The target, an acyl carrier protein from Bacillota (possibly one domain of a longer protein): MDKLLEILQEVNETVDYTKEEHLIDKGILDSLAILALVTEIENEFDIEISPINLVPANFNSMESLMAMINQIKEEQ
The starting binder, a nanobody of 118 residues: QVQLVESGGGLVQAGGSLRLSCAASGSIFGDYAMGWYRQAPGKQRDFLAVIGGDGRTIYADSVKGRFTISRDNAKNTAYLQMNSLKVEDTAVYYCAALKAGPTLDLYWGQGTQVTVSS

In silico complex, binder last:
Amino acid sequence: MDKLLEILQEVNETVDYTKEEHLIDKGILDSLAILALVTEIENEFDIEISPINLVPANFNSMESLMAMINQIKEEQ
Amino acid sequence: QVQLVESGGGLVQAGGSLRLSCAASGSIFGDYAMGWYRQAPGKQRDFLAVIGGDGRTIYADSVKGRFTISRDNAKNTAYLQMNSLKVEDTAVYYCAALKAGPTLDLYWGQGTQVTVSS
């Protein structure tokens, strides 16, 4: 969780990631941010994010992102 | 559908420069963010730089000041200018494109080899 927060803050430090649930829907994370995030998350957590996981629902909140990361880690 | 083709790789001496190109075909280019990544044998893929349709950029600290990403939307092409190359920059360099919308459409190129010799 703390590592994910650091990655998100590098992208946009003005957001309260503990409360925001519409990071994609509100355009807070745009295409640029998501492209940077995917690789940083893959490297930090040692996972591969497959195309089936690249959906807005997994990226709309820090909780959804962390849940996606944990699920991928269990499958590996 | 978007297809990405990298070019401009090759052999270069340390201290030299290369310019990589990533030509996108198919879909509308201006809606996509473009990025450059690299992977050396036995290592994880490294983030290098991304550029948005509006021209905003993000760079990895490891290459800031040496590498410059740019794009030409009229040619559907992104570029990576690499200066002051080091042996540790040796890798396969990949282009990526992503459009966030109802889905997150992410595409990767096939890669181009960059070899930096001392």

Acyl carrier proteins carry growing acyl chains during fatty acid synthesis. The nanobody's residues are numbered straight along the chain shown, not by an antibody scheme. Everything said here about structure or binding comes from a computer model; none of it has been tested in the lab.

The site on the target is mostly greasy. Its helices offer I24, L32, I34, L35, A36 and F59, along with the small polar residues S31 and T39, and its loops add L54 and V55. Acidic D30 and D46 sit among them.

In the starting design, CDR3 covers much of this surface. The binder's L98 lies against the target's S31, I34 and L35, while L104 reaches I34, L54, V55 and F59, and L106 touches L54. From CDR2, V50 and I58 meet L32, and R56 forms a salt bridge with D30. In CDR1, A33 rests on S31 and L32. Framework residues Y37, Q44, R45 and F47 hold the edge, with R45 paired to the target's E42. This is the first working design, and each variant below is compared with the working design of its moment.

P102D in CDR3

How does swapping the binder's proline 102 for aspartate change affinity for the target? It probably leaves it about unchanged, so the working design stays as it is. P102 sits at the margin of the interface, with only a glancing contact to the target's P56, and D102 has the same slight contact. The change adds a negative charge, but with so little touching the target on either side of the swap, there is probably not much for it to help or harm.

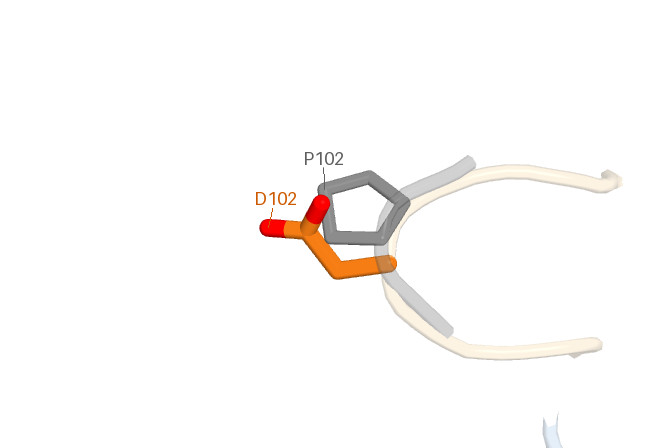
P102D, with the old side chain in gray and the new one in orange; no target residue lies close enough to be drawn in blue. Each close-up shows one of several predicted models, with close polar atoms joined by dashes; the text goes by what most predictions agree on, which may be fewer bonds.

G35D, R56T and L98F together

Do these three changes make the nanobody a weaker binder of the target? Yes, much weaker, according to the prediction, and the working design is kept. Beforehand, G35 in CDR1 grazes the target's L35, R56 in CDR2 pairs with D30 and lies on L32, and L98 in CDR3 covers S31, I34 and L35. For the variant, the model finds no placement it can trust, so the new contacts can't be read. Threonine has no charge, so T56 could not keep the salt bridge with D30, which may be part of the loss. With three changes made at once, none can be singled out.

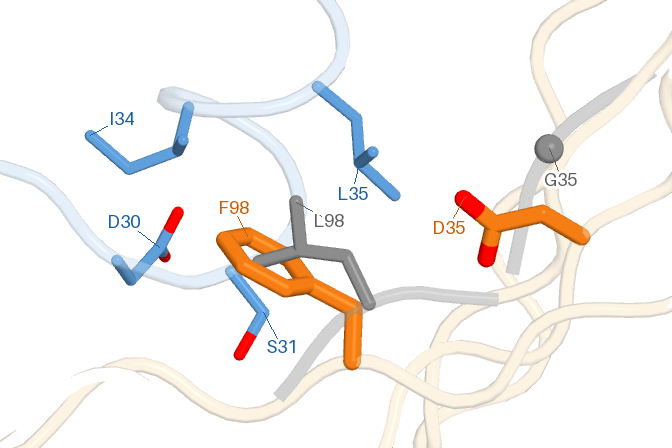
L98F and G35D near the target's D30, S31, I34 and L35.

K99R in CDR3

Would a variant with arginine at 99 outcompete the working design for the target? Plausibly not; the two look evenly matched, and lysine stays. K99 only brushes the target's S31, and R99 does the same. Both side chains are long and positively charged, so the swap keeps the general character of the position, which may be why the prediction hardly moves.

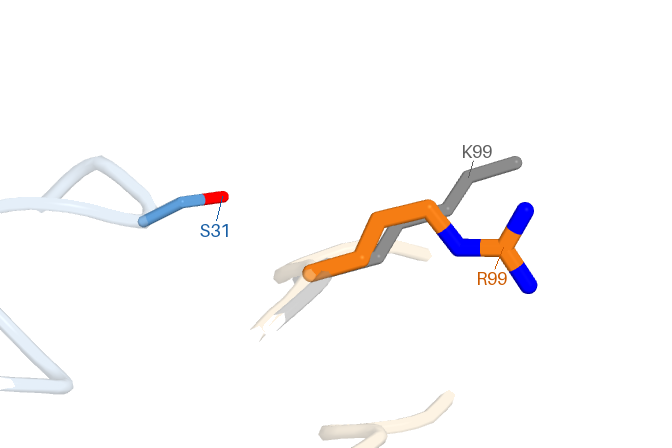
K99R beside the target's S31.

G52Q in CDR2

What does putting glutamine at 52 do to affinity? It probably lowers it by a large margin, so G52 remains. Glycine has no side chain beyond a hydrogen, and here it makes only a light contact with the target's L32. Glutamine brings a longer, polar side chain to that spot. The model gives no dependable pose for the variant, so there are no new contacts to compare. A plausible reading is that the added bulk doesn't fit where glycine did.

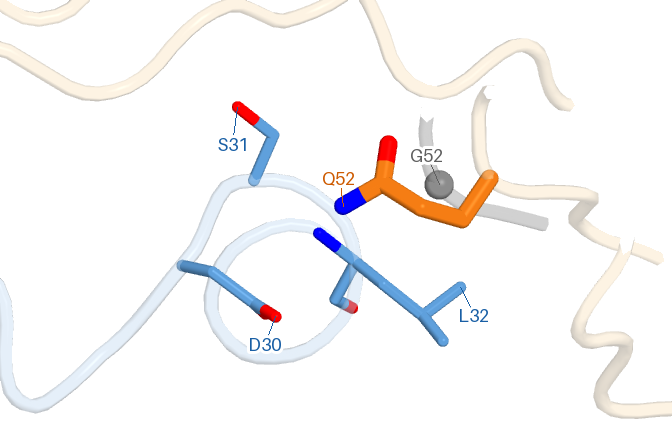
G52Q near the target's D30, S31 and L32.

M34I in CDR1

Does M34I make this a weaker binder? No, predicted binding is about unchanged, and the working design still carries methionine. M34 has a slight contact with the target's L35, and I34 of the binder keeps it. Both side chains are greasy, so one hydrophobic residue replaces another at a position that offers the target little in either form. That probably accounts for the even result.

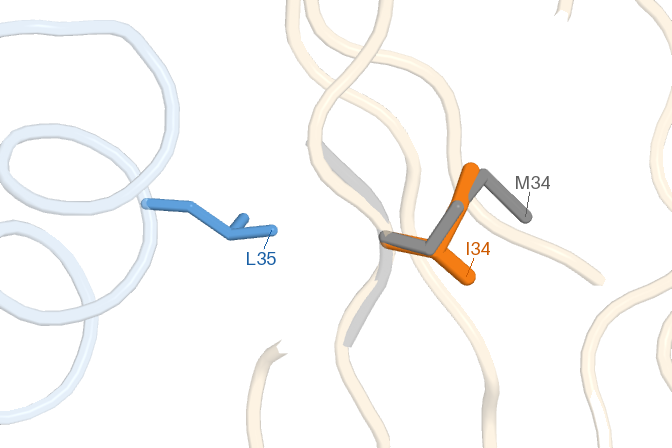
M34I beside the target's L35.

K99H in CDR3

Would the K99H variant beat the working design for the target? Yes, plausibly it would: it is predicted to bind better, and H99 is carried forward. The contacts at the position itself don't show why. K99 grazes the target's S31, and H99 does no more than that. The one recorded gain is elsewhere, where the binder's W108 now lies against the target's T39. That may contribute, but the link between a change at 99 and a contact made by 108 isn't explained by the model's contacts.

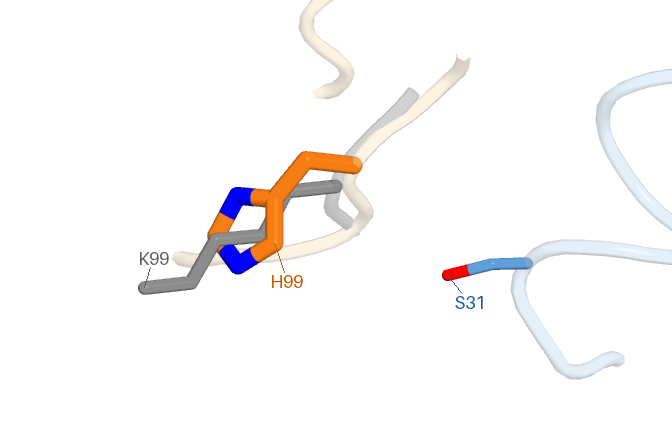
K99H beside the target's S31.

G52A in CDR2

How does a single added methyl group at 52 affect binding? It probably lowers affinity, plainly though not drastically, so the working design keeps glycine. On contacts alone the variant looks improved. A52 rests properly on the target's L32, where G52 only grazed it. The binder's Y37 also meets L35, and Q44 gains a hydrogen bond to D46. None of this explains the predicted drop. The lesson is that a longer contact list isn't the same as a better predicted binder.

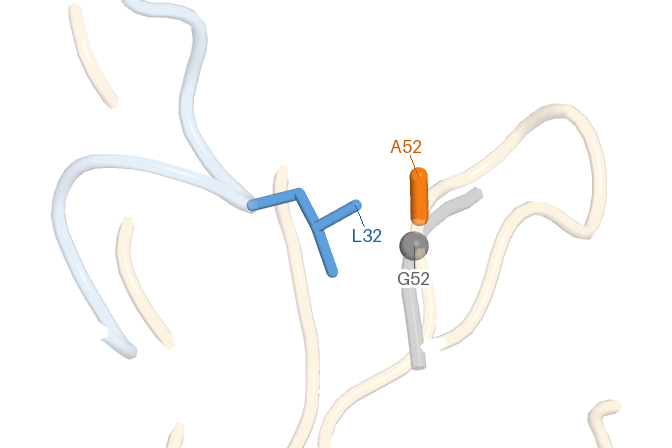
G52A beside the target's L32.

A33V in CDR1

Does A33V weaken binding to the target? Yes, it is predicted to be much weaker, and alanine stays in the working design. A33 is a small residue lying directly against the target's S31 and L32. Valine is just as greasy but bulkier. The model reaches no reliable arrangement for the variant, so its contacts are unknown. Since the chemical character barely changes, the extra size is the likeliest cause, as an inference.

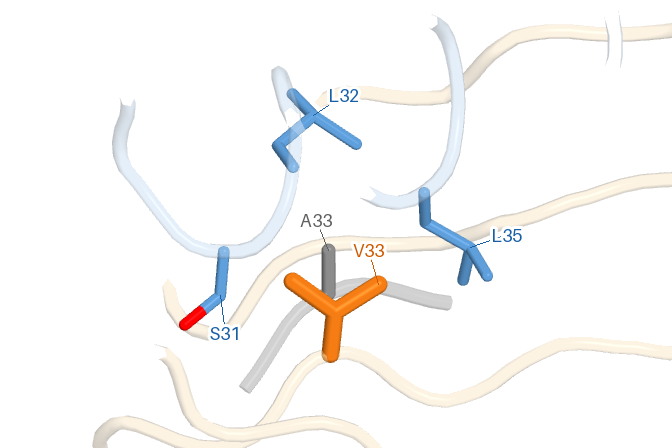
A33V near the target's S31, L32 and L35.

Y32I, V50L and I58V together

Would a variant with these three changes outcompete the working design? Yes, plausibly: it is predicted to be better, and all three are carried forward. In CDR1, position 32 just touches the target's S31 as tyrosine and as isoleucine alike. In CDR2, V50 covers L32 and L35, and the longer L50 adds A36. Nearby, I58 rests on L32, while the smaller V58 only grazes it.

Other contacts shift too. The binder's D31 now lies on S31, and F47 reaches T39. On the debit side, D31 comes near the target's D30, which has the same negative charge. Q44 loses its contacts with N43, and L104 loses a backbone hydrogen bond with L54. The wider reach of L50 is an appealing explanation, but the three changes came as a set, so the credit can't be assigned.

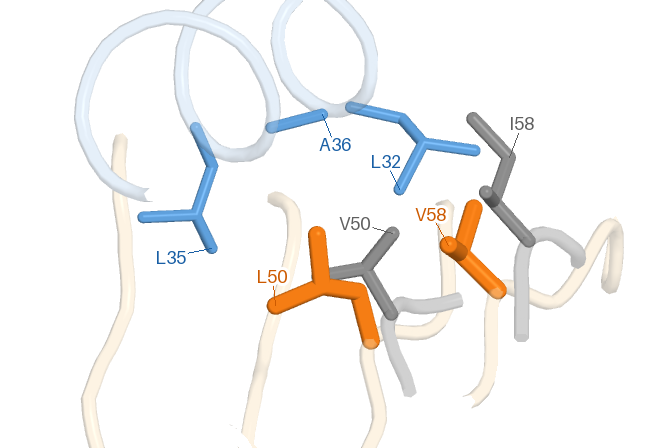
V50L and I58V near the target's L32, L35 and A36.

G52W, L98Q and L106M together

What happens to affinity with this trio? It probably falls by a large margin, and the working design is unchanged. Before the swap, G52 grazes the target's L32, L98 lies on S31, I34 and L35, and L106 meets L54. No credible pose comes out of the model for the variant, so what the new residues do is unknown. Tryptophan is far larger than glycine, and glutamine puts a polar group where a greasy one met I34 and L35. Either could plausibly hurt, but the variant doesn't separate them, nor does it say anything about M106 alone.

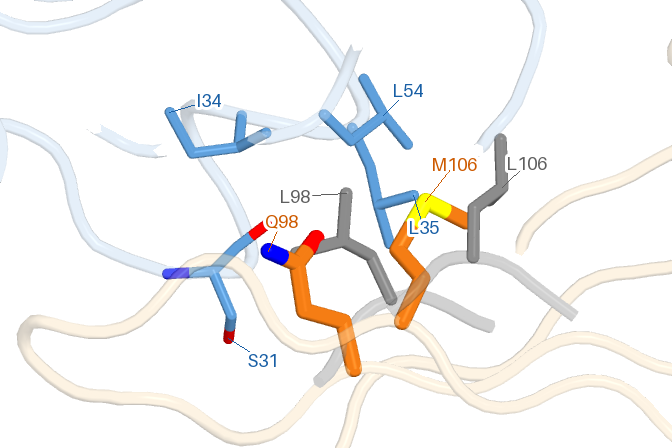
L98Q and L106M near the target's S31, I34, L35 and L54.

I32E, G52K and L98A together

Do these changes make the working design a weaker binder? Yes, far weaker in the prediction, so none is kept. This time the contacts can be read. E32 still only brushes the target's S31. K52 does something new: it forms a salt bridge with D30, an attractive match of opposite charges. A98, however, keeps only L35 of the three residues L98 covered, giving up S31 and I34. The binder's D31 also loses its hydrogen bonds to S31, although it no longer crowds D30.

Around the edge, Y37 meets L35, and Q44 and R45 gain hydrogen bonds to the backbone of N43. So the new salt bridge and these edge contacts don't rescue the variant. Alanine's shorter side chain at 98 may matter most, but with three changes that remains a guess.

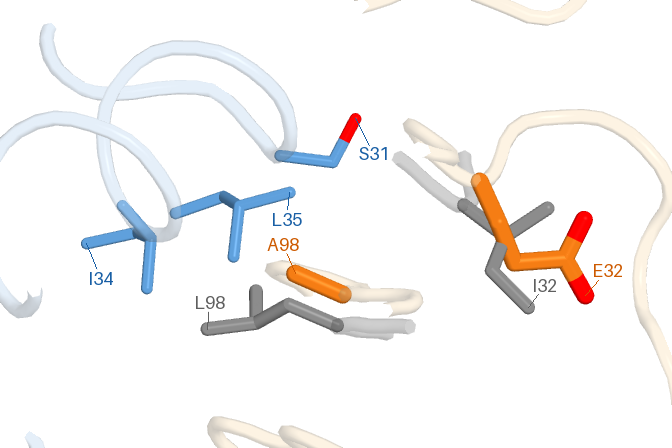
L98A and I32E near the target's S31, I34 and L35.

V58I in CDR2

Would putting isoleucine back at 58 give a variant that wins against the working design? Plausibly not; the two are predicted to be about level, and valine stays. The contact does change: V58 only skims the target's L32, while the larger I58 rests on it. That extra greasy contact brings no visible benefit. It also says something about the earlier trio. With the other two changes in place, the step from isoleucine to valine at 58 seems to matter little by itself.

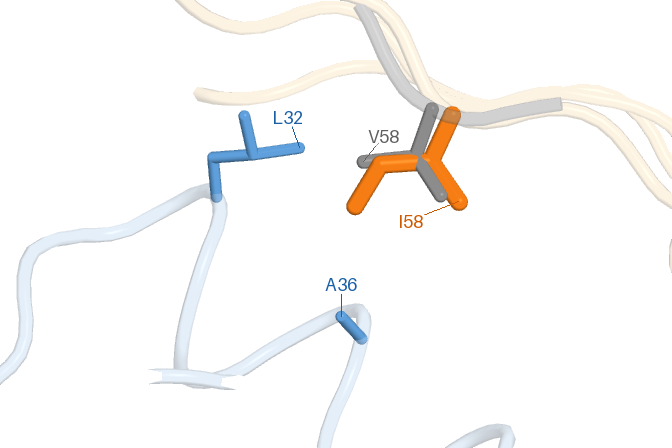
V58I near the target's L32 and A36.

G52A in CDR2, once more

How does G52A affect affinity now that the surrounding residues have changed? It probably leaves it about the same, and G52 is retained. As before, alanine rests on the target's L32 where glycine only grazed it. This time the binder's A33 loses its contact with L35, so one small gain comes with one small loss. The same change was predicted to be harmful in the earlier working design. The surroundings therefore seem to affect how well alanine is tolerated here, though the contacts don't show how.

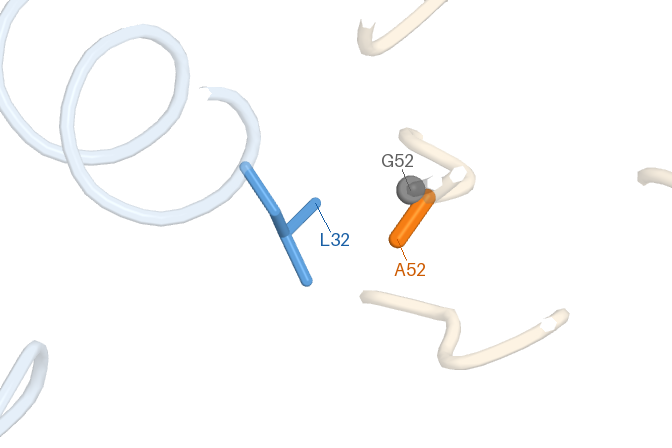
G52A beside the target's L32, in the newer working design.

L98G in CDR3

Does removing the side chain at 98 weaken the binder? Yes, it is predicted to be weaker, and leucine stays. L98 covers the target's S31, I34 and L35; G98 leaves only light touches on S31 and L35. The binder's A100 partly compensates by reaching D30 and I34. Meanwhile D31 lets go of S31, losing both its packing and its hydrogen bonds. The likely reason for the drop is simple: glycine has no greasy side chain to offer this greasy patch. Unlike the earlier groups of changes, this variant tests position 98 alone.

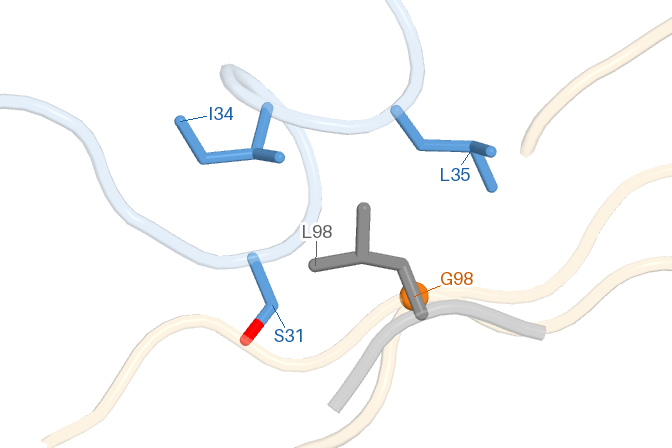
L98G near the target's S31, I34 and L35.

L98I in CDR3

Would isoleucine at 98 let the variant outcompete the working design? No, plausibly it would lose, as it is predicted to be worse, and L98 is kept. I98 still lies on the target's S31, I34 and L35, the same three residues as leucine. What suffers is the neighborhood: the binder's D31 no longer rests on S31, A33 loses L35, and L104 loses I34. Leucine and isoleucine are equally large and similarly greasy but differ in shape, so the predicted loss may reflect how the side chain fits rather than how oily it is.

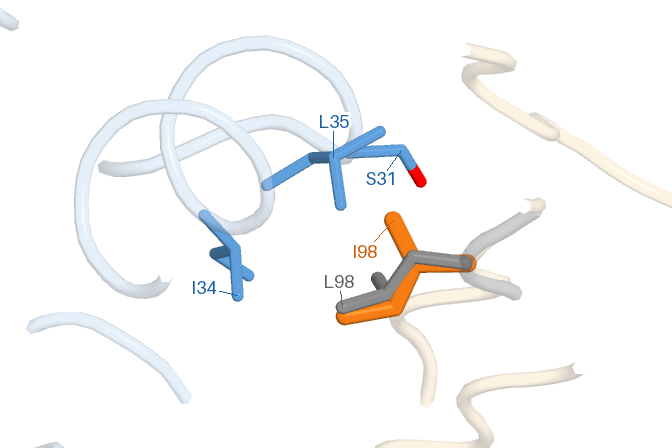
L98I near the target's S31, I34 and L35.

L104Q in CDR3

What does glutamine at 104 do to affinity? It probably lowers it by a large margin, so the working design keeps its leucine. L104 is among the best-connected side chains in the interface, touching the target's I34, L54, V55, P56 and F59. Q104 holds on to L54 and picks up I24, but loses the other four. The patch is almost wholly hydrophobic, and glutamine's polar end is probably a poor match for it.

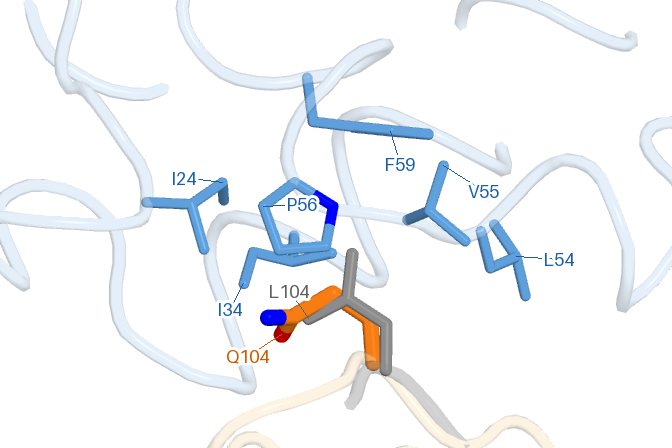
L104Q near the target's I24, I34, L54, V55, P56 and F59.

H99R in CDR3

Does replacing histidine 99 with arginine make a weaker binder? No, a stronger one by the prediction, and R99 joins the working design. Yet R99 has no lasting contact with the target, while H99 at least brushed S31. The differences lie nearby. The backbone of the binder's A33 gains a hydrogen bond to S31, while the backbones of D31 and A100 lose theirs. D31 also no longer sits close to the target's D30, which removes a clash of like charges and may help.

The history of this position is a caution. Lysine and arginine looked equal in the starting design, and histidine then beat lysine. Now arginine beats histidine, with residues 32, 50 and 58 altered in between. No simple rule about charge or size at 99 covers all of that.

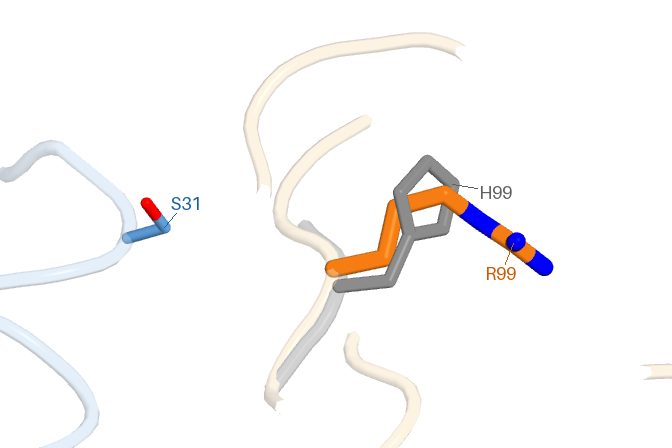
H99R beside the target's S31.

L98F in CDR3

Would a variant with phenylalanine at 98 win against the working design? No, plausibly it would lose, being predicted as worse, and leucine remains. F98 still meets the target's S31, I34 and L35. Around it, though, L104 lets go of I24 and I34, and D31 again comes close to D30. The hydrogen bond from A33's backbone to S31 is lost, while those from the backbones of D31 and A100 return. Phenylalanine is greasy enough for the patch but bulkier than leucine, so it may be disturbing its neighbors.

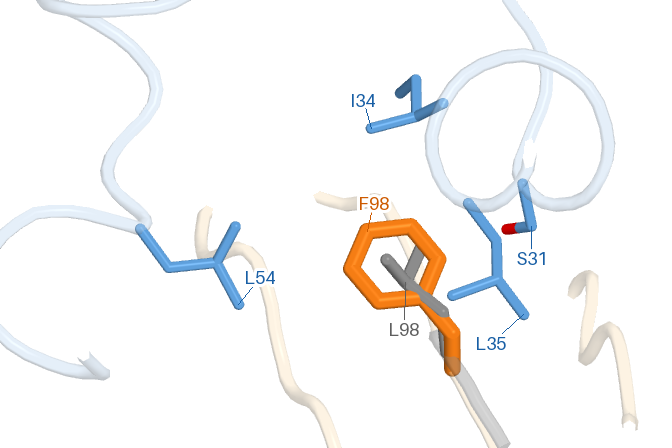
L98F near the target's S31, I34, L35 and L54.

I32L in CDR1

How does I32L change affinity for the target? It probably lowers it, so isoleucine stays. I32 has only a slight contact with the target's S31, and L32 of the binder has no steady contact at all. The surroundings shift just as they did around F98: D31 nears D30 again, and the backbone hydrogen bonds to S31 move from A33 back to D31 and A100. The two side chains are equally large, so the difference may come from shape, but such a slight direct contact can't settle it.

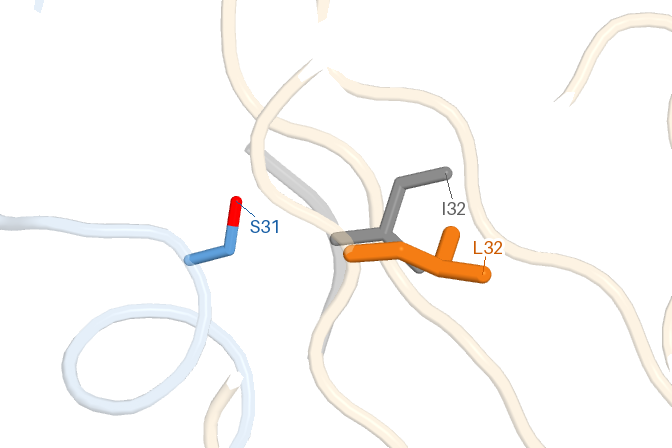
I32L beside the target's S31.

The best design

The working design at this point is the best overall, and it is predicted to bind far better than the start. It differs by four changes, Y32I, V50L, I58V and K99R: QVQLVESGGGLVQAGGSLRLSCAASGSIFGDIAMGWYRQAPGKQRDFLALIGGDGRTVYADSVKGRFTISRDNAKNTAYLQMNSLKVEDTAVYYCAALRAGPTLDLYWGQGTQVTVSS

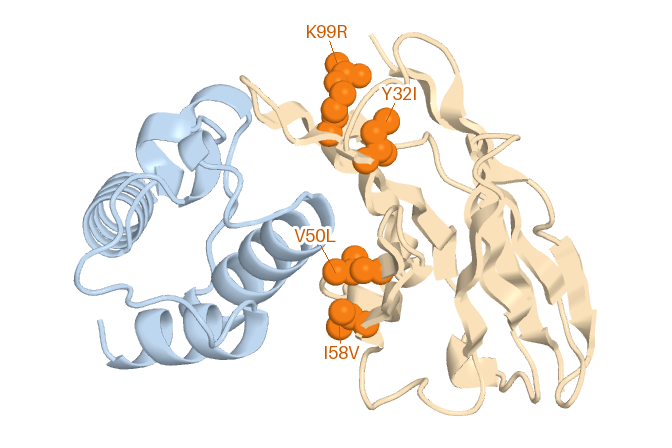
The whole final complex, with the target in pale blue, the binder in pale orange, and the side chains that differ from the start as orange spheres.

What this target wants from a binder

The predictions favor a greasy CDR3 held in a particular shape. Position 98 is the clearest case. Leucine covers the target's S31, I34 and L35, and glycine, isoleucine and phenylalanine each do worse when tried alone. Position 104 also calls for a hydrophobic side chain, leucine here, to meet I24, I34, L54, P56 and F59; polar glutamine is strongly disfavored.

Beside them, small residues are favored. Alanine suits position 33, where valine is predicted to be very costly. Glycine is the safe choice at 52: alanine ranges from harmful to neutral depending on its surroundings, and glutamine is much worse.

Other positions call for more caution. L50 makes broad contact with L32, L35 and A36, but it arrived with two other changes. R56 pairs with the target's D30, a sensible match of charges, though its loss was only tried in a group. L106 rests on L54 and was likewise never tested alone. At 32, isoleucine is favored over leucine. At 99, the preference shifts with the surroundings.

Positions 34, 58 and 102 appear forgiving of the changes tried alone there. What to avoid, on these predictions, is bulk at 33 or 52, polarity at 104, and any reshaping of 98. It is also unwise to trust a new contact, even a salt bridge, as proof of a better binder.